# A minibinder interface on TsaE

The target was the tRNA threonylcarbamoyladenosine biosynthesis protein TsaE from the Bacteroidota/Chlorobiota group.

Target sequence: MKLGKFTTKSQPETFDLGFRFATELKPGDVVALFGDLGAGKTEFIKGICSYFKVDELVNSPTFTIMNQYAGLLDDNEIPILHIDLYRIKKSNELKEIGFDEIIFSNDSIKLVEWADKAFGILPPDSYSVNINFKKNNENERVITID

Starting sequence of the 80-residue minibinder: MEELLRLAERFVDAGSEEAKRLFYRMEALLAKEVSPELAEEIKAVWKEYLEALDKGTVSSDIKFKMFKVFKKLRKAAAAQ

Co-folded model of the target and the binder:
């Protein structure tokens, strides 16, 4: 798909955009998600996980920091690592817990919520997704994929 | 280039006063390390970030822009 700027009008549309975007992803890829609380980062991630036929319940791992799901790509199982950095205070805390070992793994797809907490650690070829509320329309989102 | 990248990592973790001090060091190095056009793009985002940090609120839009310019800086470093 072409990357760039999108407008979604509902949660199902945000989900569908995540599903479509997932066609660009392969093992080793990282997706850095930006957006304020309630913007739709987890709904976008649910769309991605649906493309990879994840059967597990997909919820933000705010307290556990990371969930791992079993995804499928062309009948091969691939790990999908759903990471939520909301509770991390400084990026150097991530190095202390071995986050770089996880994020540079070549066999997994990594989906990182609150990615601003990991600025200097994320691979330079990471995808970035920004999800914002649209001004004067509480159901709409502006989503930029880079 | 390695020093500039290291300072940029410190910059995003720093409080407002330290970030201001880091900016001047980074600005000087940036002028030496990349094209004038790229340097102006990156500086504009860093200044916007500093202003937001001083006001106490850094929006997701500014964080996203910071990540984008950080990626551009790392790509420029790899091309050298």
């Amino acid at each position: 798909m072409k990357l760039g700027k999108f407008t979604t009008k509902s949660q199902p549309e945000t989900f569908d955009l995540g599903f479509r975007f997932a066609t660009e992803l392969k093992p080793g890829d990282v997706v850095a998600l930006f957006g304020d609380l309630g913007a739709g980062k987890t709904e976008f991630i649910k769309g991605i996980c649906s493309y990879f036929k994840v059967d597990e319940l997909v919820n933000s791992p705010t307290f556990t920091i990371m969930n791992q799901y079993a995804g499928l790509l062309d009948d091969n199982e691939i790990p999908i690592l759903h990471i939520d950095l909301y509770r991390i205070k400084k990026s150097n805390e991530l190095k202390e817990i071995g986050f770089d070992e996880i994020i540079f793994s070549n066999d997994s797809i990594k989906l990182v919520e609150w990615a601003d907490k990991a600025f200097g650690i994320l691979p330079p070829d990471s995808y970035s997704v920004n999800i914002n509320f649209k001004k004067n329309n509480e159901n709409e989102r502006v989503i930029t994929i880079d | 280039m390695e020093e500039l990248l290291r300072l940029a990592e410190r910059f995003v973790d720093a409080g407002s006063e330290e970030a201001k001090r880091l900016f001047y060091r980074m600005e000087a190095l940036l002028a030496k390390e990349v094209s004038p056009e790229l340097a102006e793009e990156i500086k504009a985002v860093w200044k916007e970030y500093l202003e937001a940090l001083d006001k106490g609120t850094v929006s997701s839009d500014i964080k996203f822009k910071m990540f984008k310019v950080f990626k551009k800086l790392r790509k420029a470093a790899a091309a050298q």

The site on the target centred on strands carrying Phe34, Ser128, Val129, Asn130, Asn132, Thr144 and Asp146. Beside them lay a helical stretch with Asp116, Phe119 and Gly120, and a loop running from Leu122 to Ser126. The binder covered most of this surface with helix 4, which presented Lys63, Phe64, Phe67, Phe70 and Lys71, among others, while helix 1 reached the target's helical stretch.

All structures and binding effects described here came from computation, not measurement. Each round mutated the best design so far, called the baseline, and was judged against it.

## The target's strands and their borders

Round 1 changed binder aspartate 13 to isoleucine and lysine 63 to histidine. Versus the baseline, this was predicted to be the weaker binder. Ile13 lost the hydrogen bond to target Ser91. His63 still lay against target Phe34 and Asp116 but, being shorter and mostly uncharged, formed no salt bridge to the aspartate. Either loss could have mattered.

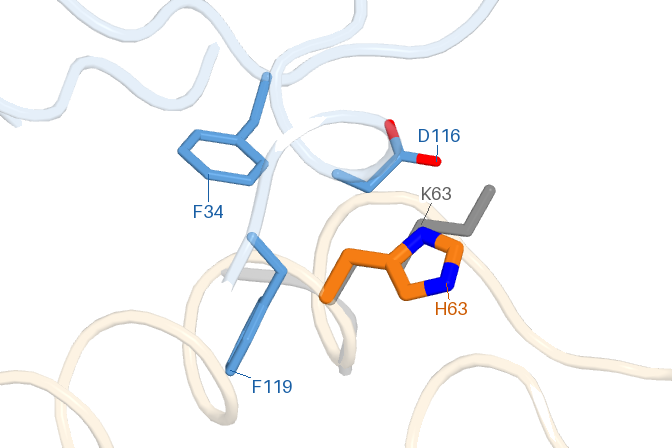
Binder lysine 63 to histidine, with the old side chain gray, the new one orange, and target Phe34, Asp116 and Phe119 blue. Here and below, any dashes link polar atoms that lie close in one sampled model; the text counts only contacts that most of the models share.

In round 2, with binder aspartate 13 changed to glutamate and arginine 74 to glutamine, predicted affinity was similar to the baseline's. Glu13 held on to target Ser91 and also bonded to its backbone. Gln74 stayed against target Pro124 but dropped arginine's hydrogen bond to the Leu122 backbone, and some contact with target Phe119 and Ser128 lapsed elsewhere. These shifts may have been minor or may have cancelled. Neither mutation was kept.

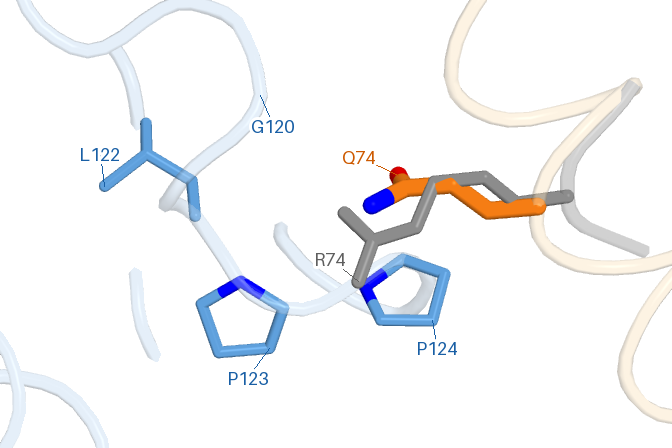
Binder arginine 74 to glutamine, beside target Leu122, Pro123 and Pro124.

Changing binder lysine 63 to histidine and phenylalanine 64 to aspartate in round 3 was predicted to reduce affinity greatly. The binder could no longer be placed reliably. Phe64 had spread across target Phe34, Ser128, Val129, Asn130 and Thr144, a surface that a small, charged side chain would probably cover poorly, though the loss of Lys63 may have contributed.

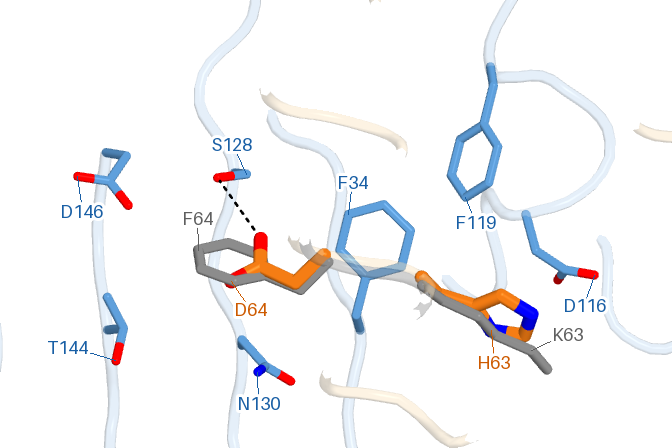
Binder phenylalanine 64 to aspartate and lysine 63 to histidine, with target Phe34, Asp116, Ser128 and Asn130.

Round 4 changed binder lysine 68 to arginine and alanine 76 to valine, and was predicted to give an equally good binder. Arg68 turned a simple contact with target Asp146 into a salt bridge, while position 76 stayed off the interface. Binder Lys71 already paired with that aspartate, so another positive charge may have had little to add. The baseline stood.

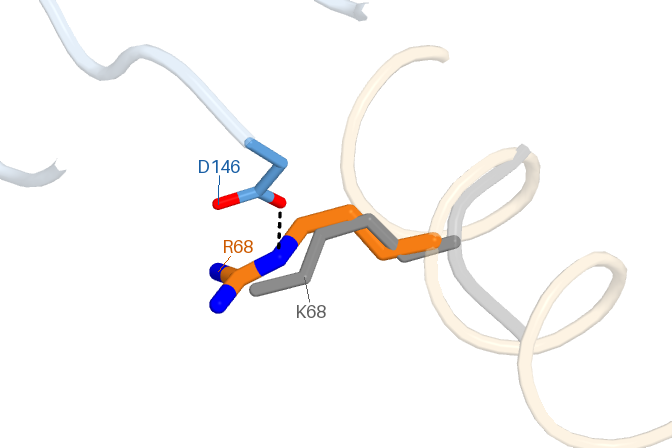
Binder lysine 68 to arginine, beside target Asp146.

For round 5's variant, binder lysine 63 to asparagine with phenylalanine 64 to isoleucine, computed affinity was far lower. No trustworthy bound arrangement emerged. Asparagine lacks the charge to pair with target Asp116, and isoleucine, although hydrophobic, has no flat ring to lay across the strands. Both differences were plausible causes.

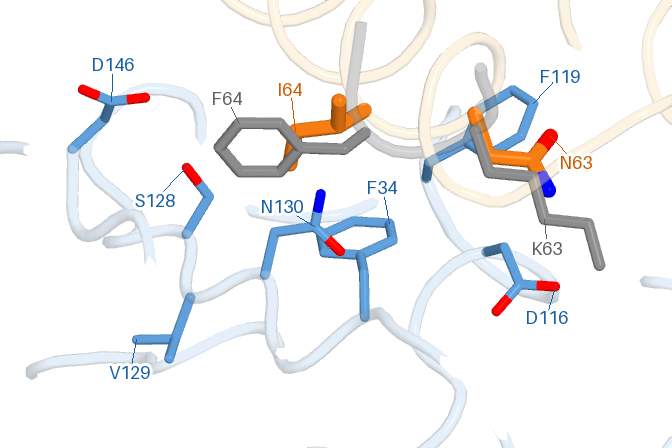
Binder phenylalanine 64 to isoleucine and lysine 63 to asparagine, with target Phe34, Asp116, Val129 and Asn130.

## The target's helical stretch and loops

In round 6, changing binder valine 12 to histidine and arginine 74 to methionine was predicted to enhance affinity greatly. His12 took over valine's contact with target Phe119. Met74 rested on target Pro124 without arginine's hydrogen bond to the Leu122 backbone, and binder Met66 and Phe67 lost touch with target Phe119.

Histidine may have suited its aromatic neighbour better, and methionine the nonpolar proline ring, but the contacts alone did not explain so large a gain or show which mutation supplied it. Both were carried forward as the new baseline.

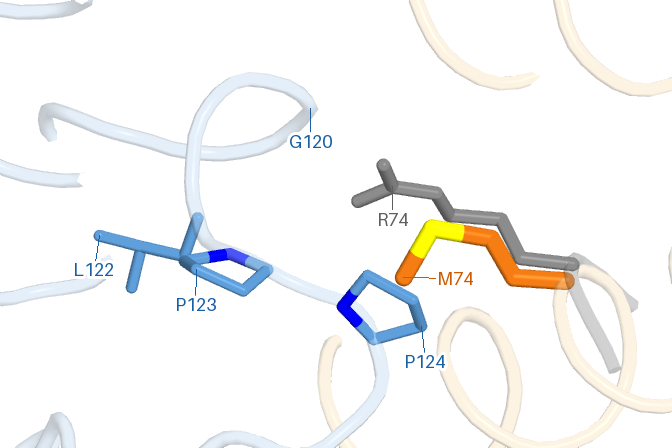
Binder arginine 74 to methionine, beside target Leu122, Pro123 and Pro124.

Round 7 changed binder aspartate 61 to isoleucine and phenylalanine 70 to arginine. Against the new baseline, the variant was predicted to be the weaker binder. Ile61 gave up a hydrogen bond to target Asn130 and only grazed Asn130 and Asn132. Arg70 remained on target Phe119 and Gly120 and added hydrogen bonds to the Gly120 and Leu122 backbones. These apparently did not make up for losing the aspartate, the aromatic ring, or both.

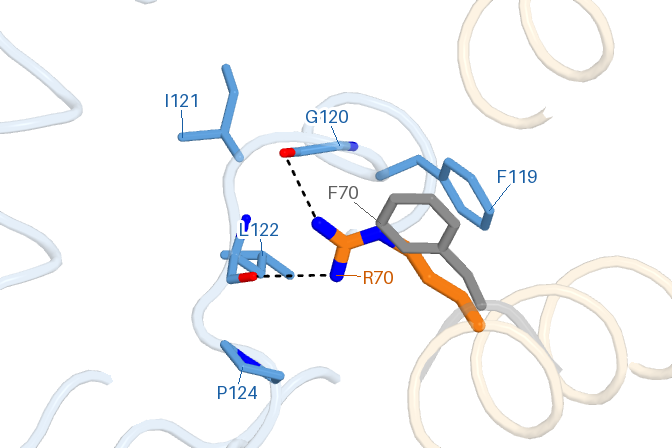
Binder phenylalanine 70 to arginine, with target Phe119, Gly120 and Leu122.

With binder serine 60 changed to lysine and lysine 71 to asparagine in round 8, expected affinity was far lower. The modelled complex was too uncertain to interpret. Ser60 had sat against target Gly35, where a long side chain might not fit. Lys71 had linked target Ser128, Asp146 and the Ser126 backbone, a network that a short, neutral asparagine was unlikely to sustain.

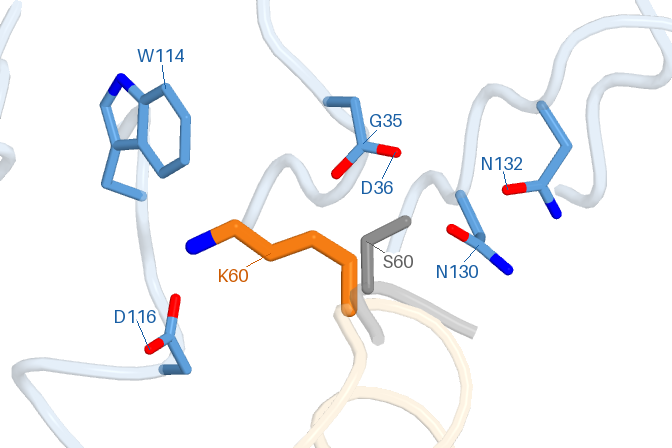
Binder serine 60 to lysine, with target Gly35, Asp36 and Asn132.

Round 9, binder histidine 12 to leucine with leucine 50 to phenylalanine, was predicted to reduce affinity. Leu12 still met target Phe119, and binder Met66 and Phe67 returned to that ring, although binder Glu9 left target Gly120. Position 50 had no lasting target contact in either form. The contacts gave no clear cause; either the missing histidine ring or extra bulk in helix 3 could have been responsible.

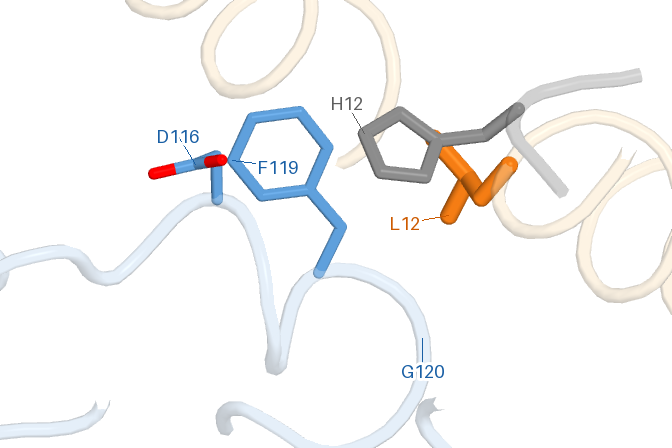
Binder histidine 12 to leucine, with target Asp116, Phe119 and Gly120.

## Binder helix 4 between target Asp116 and Asp146

Round 10 changed binder lysine 63 to threonine and phenylalanine 64 to asparagine, and was predicted to produce a much weaker binder. Its position on the target could not be established with confidence. The small polar replacements offered neither a charge for target Asp116 nor a broad face for Phe34, which likely left helix 4 poorly anchored.

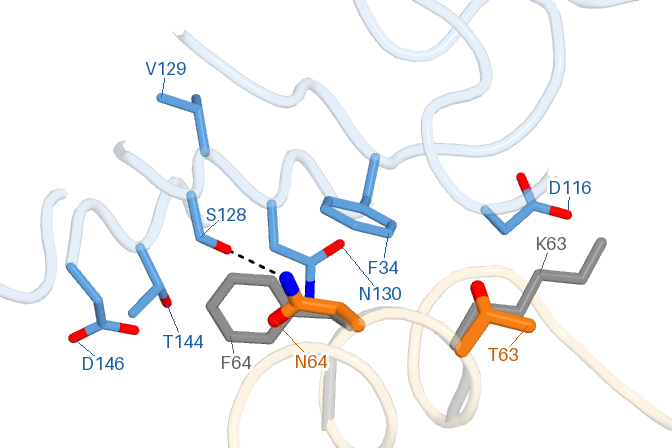
Binder phenylalanine 64 to asparagine and lysine 63 to threonine, with target Phe34, Asp116, Ser128 and Thr144.

For binder histidine 12 to leucine with lysine 63 to phenylalanine, in round 11, modelled affinity was lower than the baseline's. Leu12 kept the contact with target Phe119. Phe63 touched target Phe34 and Asp116 and also reached Phe119, but the salt bridge was gone. Broader hydrophobic contact seemed not to compensate for removing the lysine and histidine together.

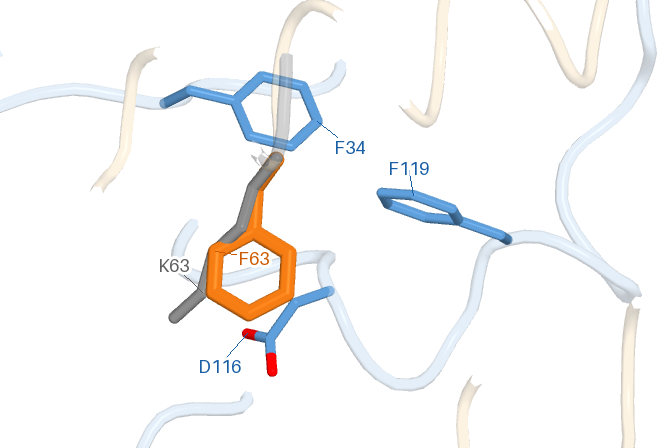
Binder lysine 63 to phenylalanine, with target Phe34, Asp116 and Phe119.

Changing binder histidine 12 to isoleucine and lysine 71 to tyrosine in round 12 was predicted to reduce affinity sharply. Ile12 remained against target Phe119. Tyr71 abandoned lysine's bonds to target Ser126, Ser128 and Asp146, lying instead along Leu122, Pro123 and Pro124 and bonding to the Leu122 backbone. Binder Lys68 picked up a salt bridge to target Asp146, which was apparently insufficient to offset the changes.

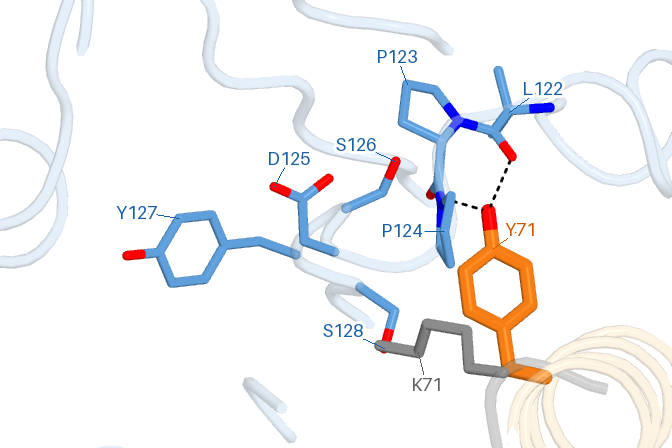
Binder lysine 71 to tyrosine, with target Leu122, Pro124, Ser126 and Ser128.

Round 13 changed binder phenylalanine 64 to tyrosine and lysine 68 to arginine. Versus the baseline, it was modelled as the weaker binder. Both new residues engaged target Asp146, Tyr64 by a hydrogen bond and Arg68 by a salt bridge. However, the ring lost target Val129 and Thr144, and binder Lys63 lost target Phe34. Since Arg68 had been tolerated in round 4, albeit in another background, a ring displaced by its added hydroxyl was the likelier explanation.

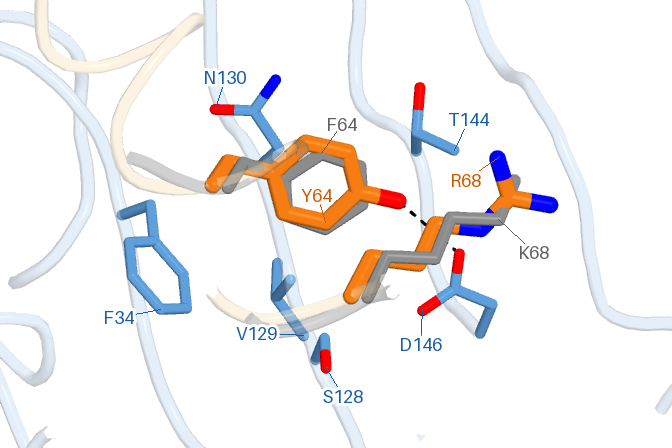
Binder phenylalanine 64 to tyrosine and lysine 68 to arginine, with target Phe34, Val129, Thr144 and Asp146.

In round 14, with binder glutamate 9 changed to arginine and lysine 63 to arginine, predicted affinity was similar. Arg63 preserved both the contact with target Phe34 and the salt bridge to Asp116, suggesting that either long, positive side chain could serve. New hydrogen bonds, from Arg9 to the target's Gly120 backbone and from binder His12 to target Asp116, brought no evident net gain. The mutations were not retained.

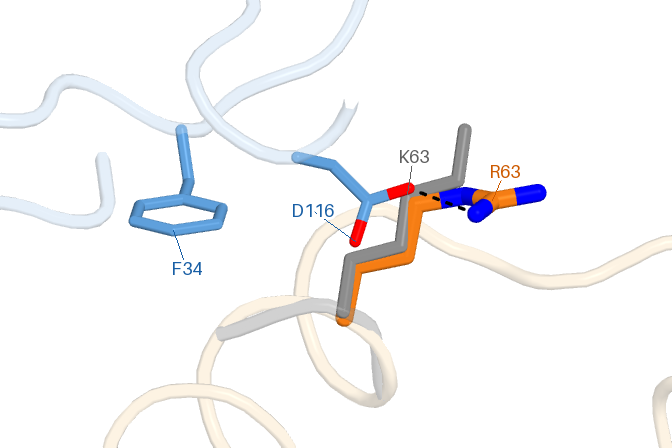
Binder lysine 63 to arginine, beside target Phe34 and Asp116.

Round 15, binder lysine 71 to tyrosine with methionine 74 to tyrosine, was predicted to reduce affinity greatly. Tyr74 lay on target Pro124 as methionine had. Tyr71 again exchanged the bonds to target Ser126, Ser128 and Asp146 for contacts with Leu122 and Pro124. The resemblance to round 12 pointed to the loss of Lys71, though neither round isolated it.

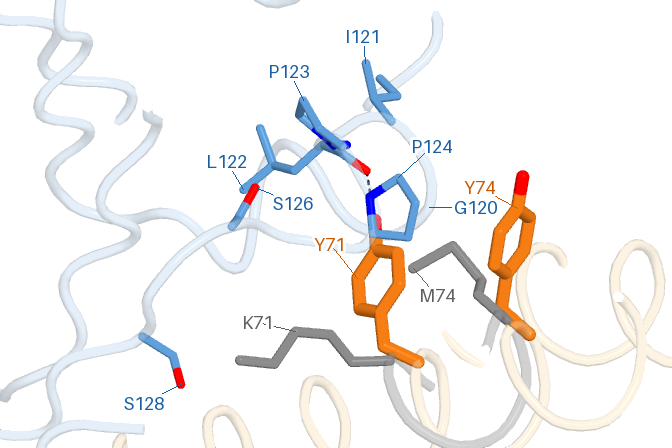
Binder lysine 71 to tyrosine and methionine 74 to tyrosine, with target Leu122, Pro124, Ser126 and Ser128.

## Binder helix 1 and the other helices

Round 16 changed binder glutamate 9 to isoleucine and isoleucine 42 to threonine. Versus the baseline, this was predicted to be the stronger binder. Ile9 sat on target Gly120 as glutamate had, and binder Phe67 regained target Phe119. A nonpolar side chain may have been easier to bury against glycine than a carboxylate. Position 42 stayed off the interface but could have acted indirectly. Both mutations entered the baseline.

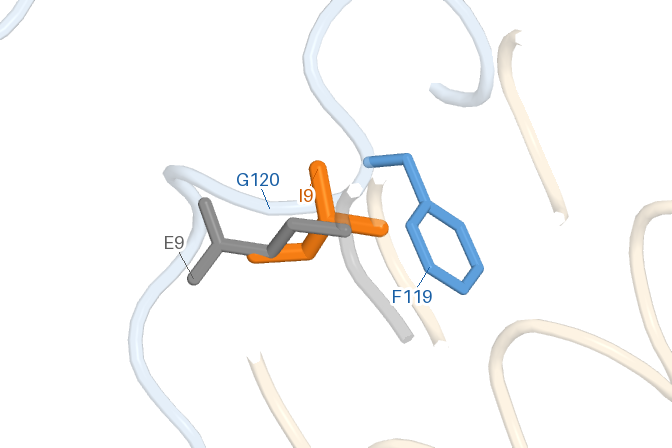
Binder glutamate 9 to isoleucine, beside target Phe119 and Gly120.

For round 17's variant, binder phenylalanine 11 to isoleucine with arginine 25 to glutamine, computed affinity was about the same. Neither position touched the target consistently before or after, which fitted the result. Elsewhere, binder Trp46 reached target Phe119 and binder Lys71 reached target Pro124, without apparent benefit. The baseline was unchanged.

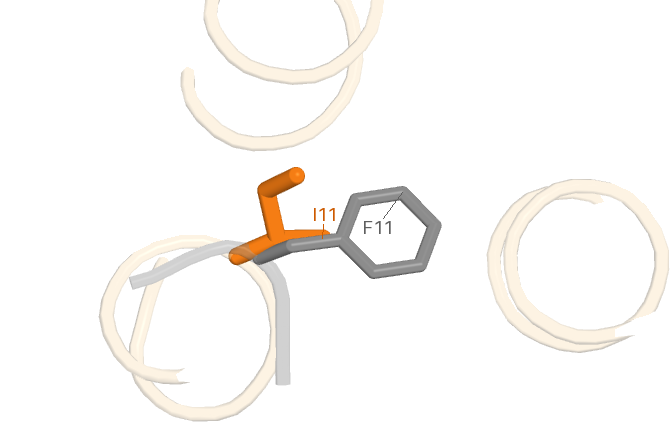
Binder phenylalanine 11 to isoleucine, with no target residue near enough to be drawn.

Changing binder histidine 12 to leucine and phenylalanine 64 to histidine in round 18 was predicted to reduce affinity greatly. Leu12 stayed on target Phe119. His64 kept target Phe34, Asn130 and Thr144 and hydrogen-bonded to Ser128, but lost Val129 and Asp146. Meanwhile, binder Lys71 lost its bonds to target Ser128 and Asp146. The smaller, polar ring may have both covered the strands less well and disturbed the lysine's network.

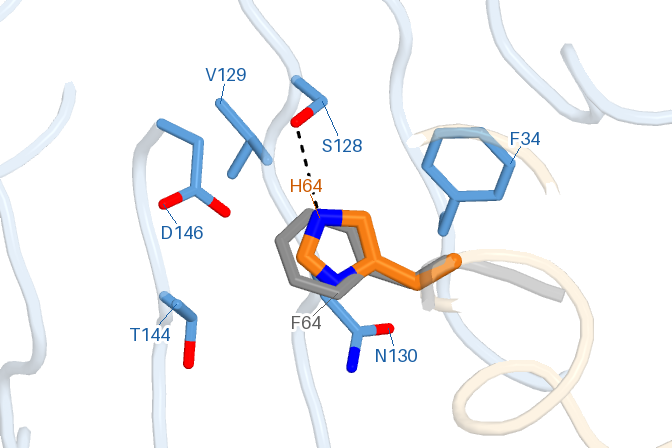
Binder phenylalanine 64 to histidine, with target Phe34, Ser128, Val129 and Asp146.

## The whole interface

The best design was the round 16 variant, predicted to bind far more strongly than the start. It carried glutamate 9 to isoleucine, valine 12 to histidine, isoleucine 42 to threonine and arginine 74 to methionine.

Final sequence: MEELLRLAIRFHDAGSEEAKRLFYRMEALLAKEVSPELAEETKAVWKEYLEALDKGTVSSDIKFKMFKVFKKLMKAAAAQ

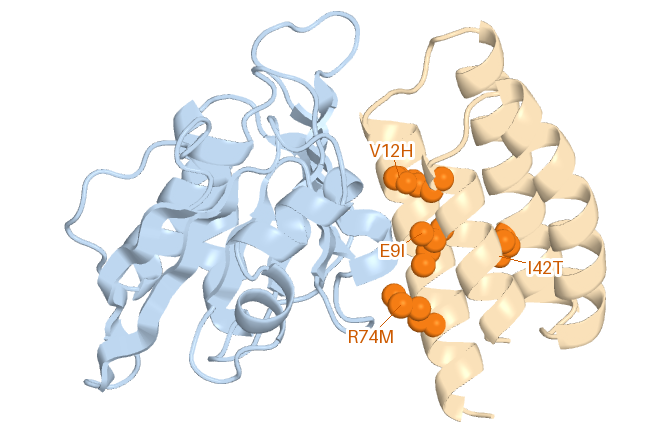
The final complex, with the target pale blue, the binder pale orange and the side chains that differ from the start as orange spheres.

The predictions favored a helix 4 with a nonpolar aromatic ring flanked by positive charges: binder Phe64 across the target's strands, lysine or arginine at 63 for target Asp116, and binder Lys71 for target Ser126, Ser128 and Asp146. The best design also kept its small polar Ser60 and Asp61 near target Gly35, Asn130 and Asn132, and its Phe67 and Phe70 against target Phe119, although position 67 was never varied.

Around that core, they favored isoleucine at binder position 9 against target Gly120, histidine at 12 against target Phe119 and methionine at 74 against target Pro124. Because mutations always came in pairs, each single-position preference remained an inference.

They disfavored variants with a smaller or more polar residue at binder position 64, a neutral one at 63 or 71, or an aliphatic replacement for His12. Extra hydrogen bonds or salt bridges were no guide to predicted affinity, especially when they came at the expense of the aromatic packing or charge pairs already in place.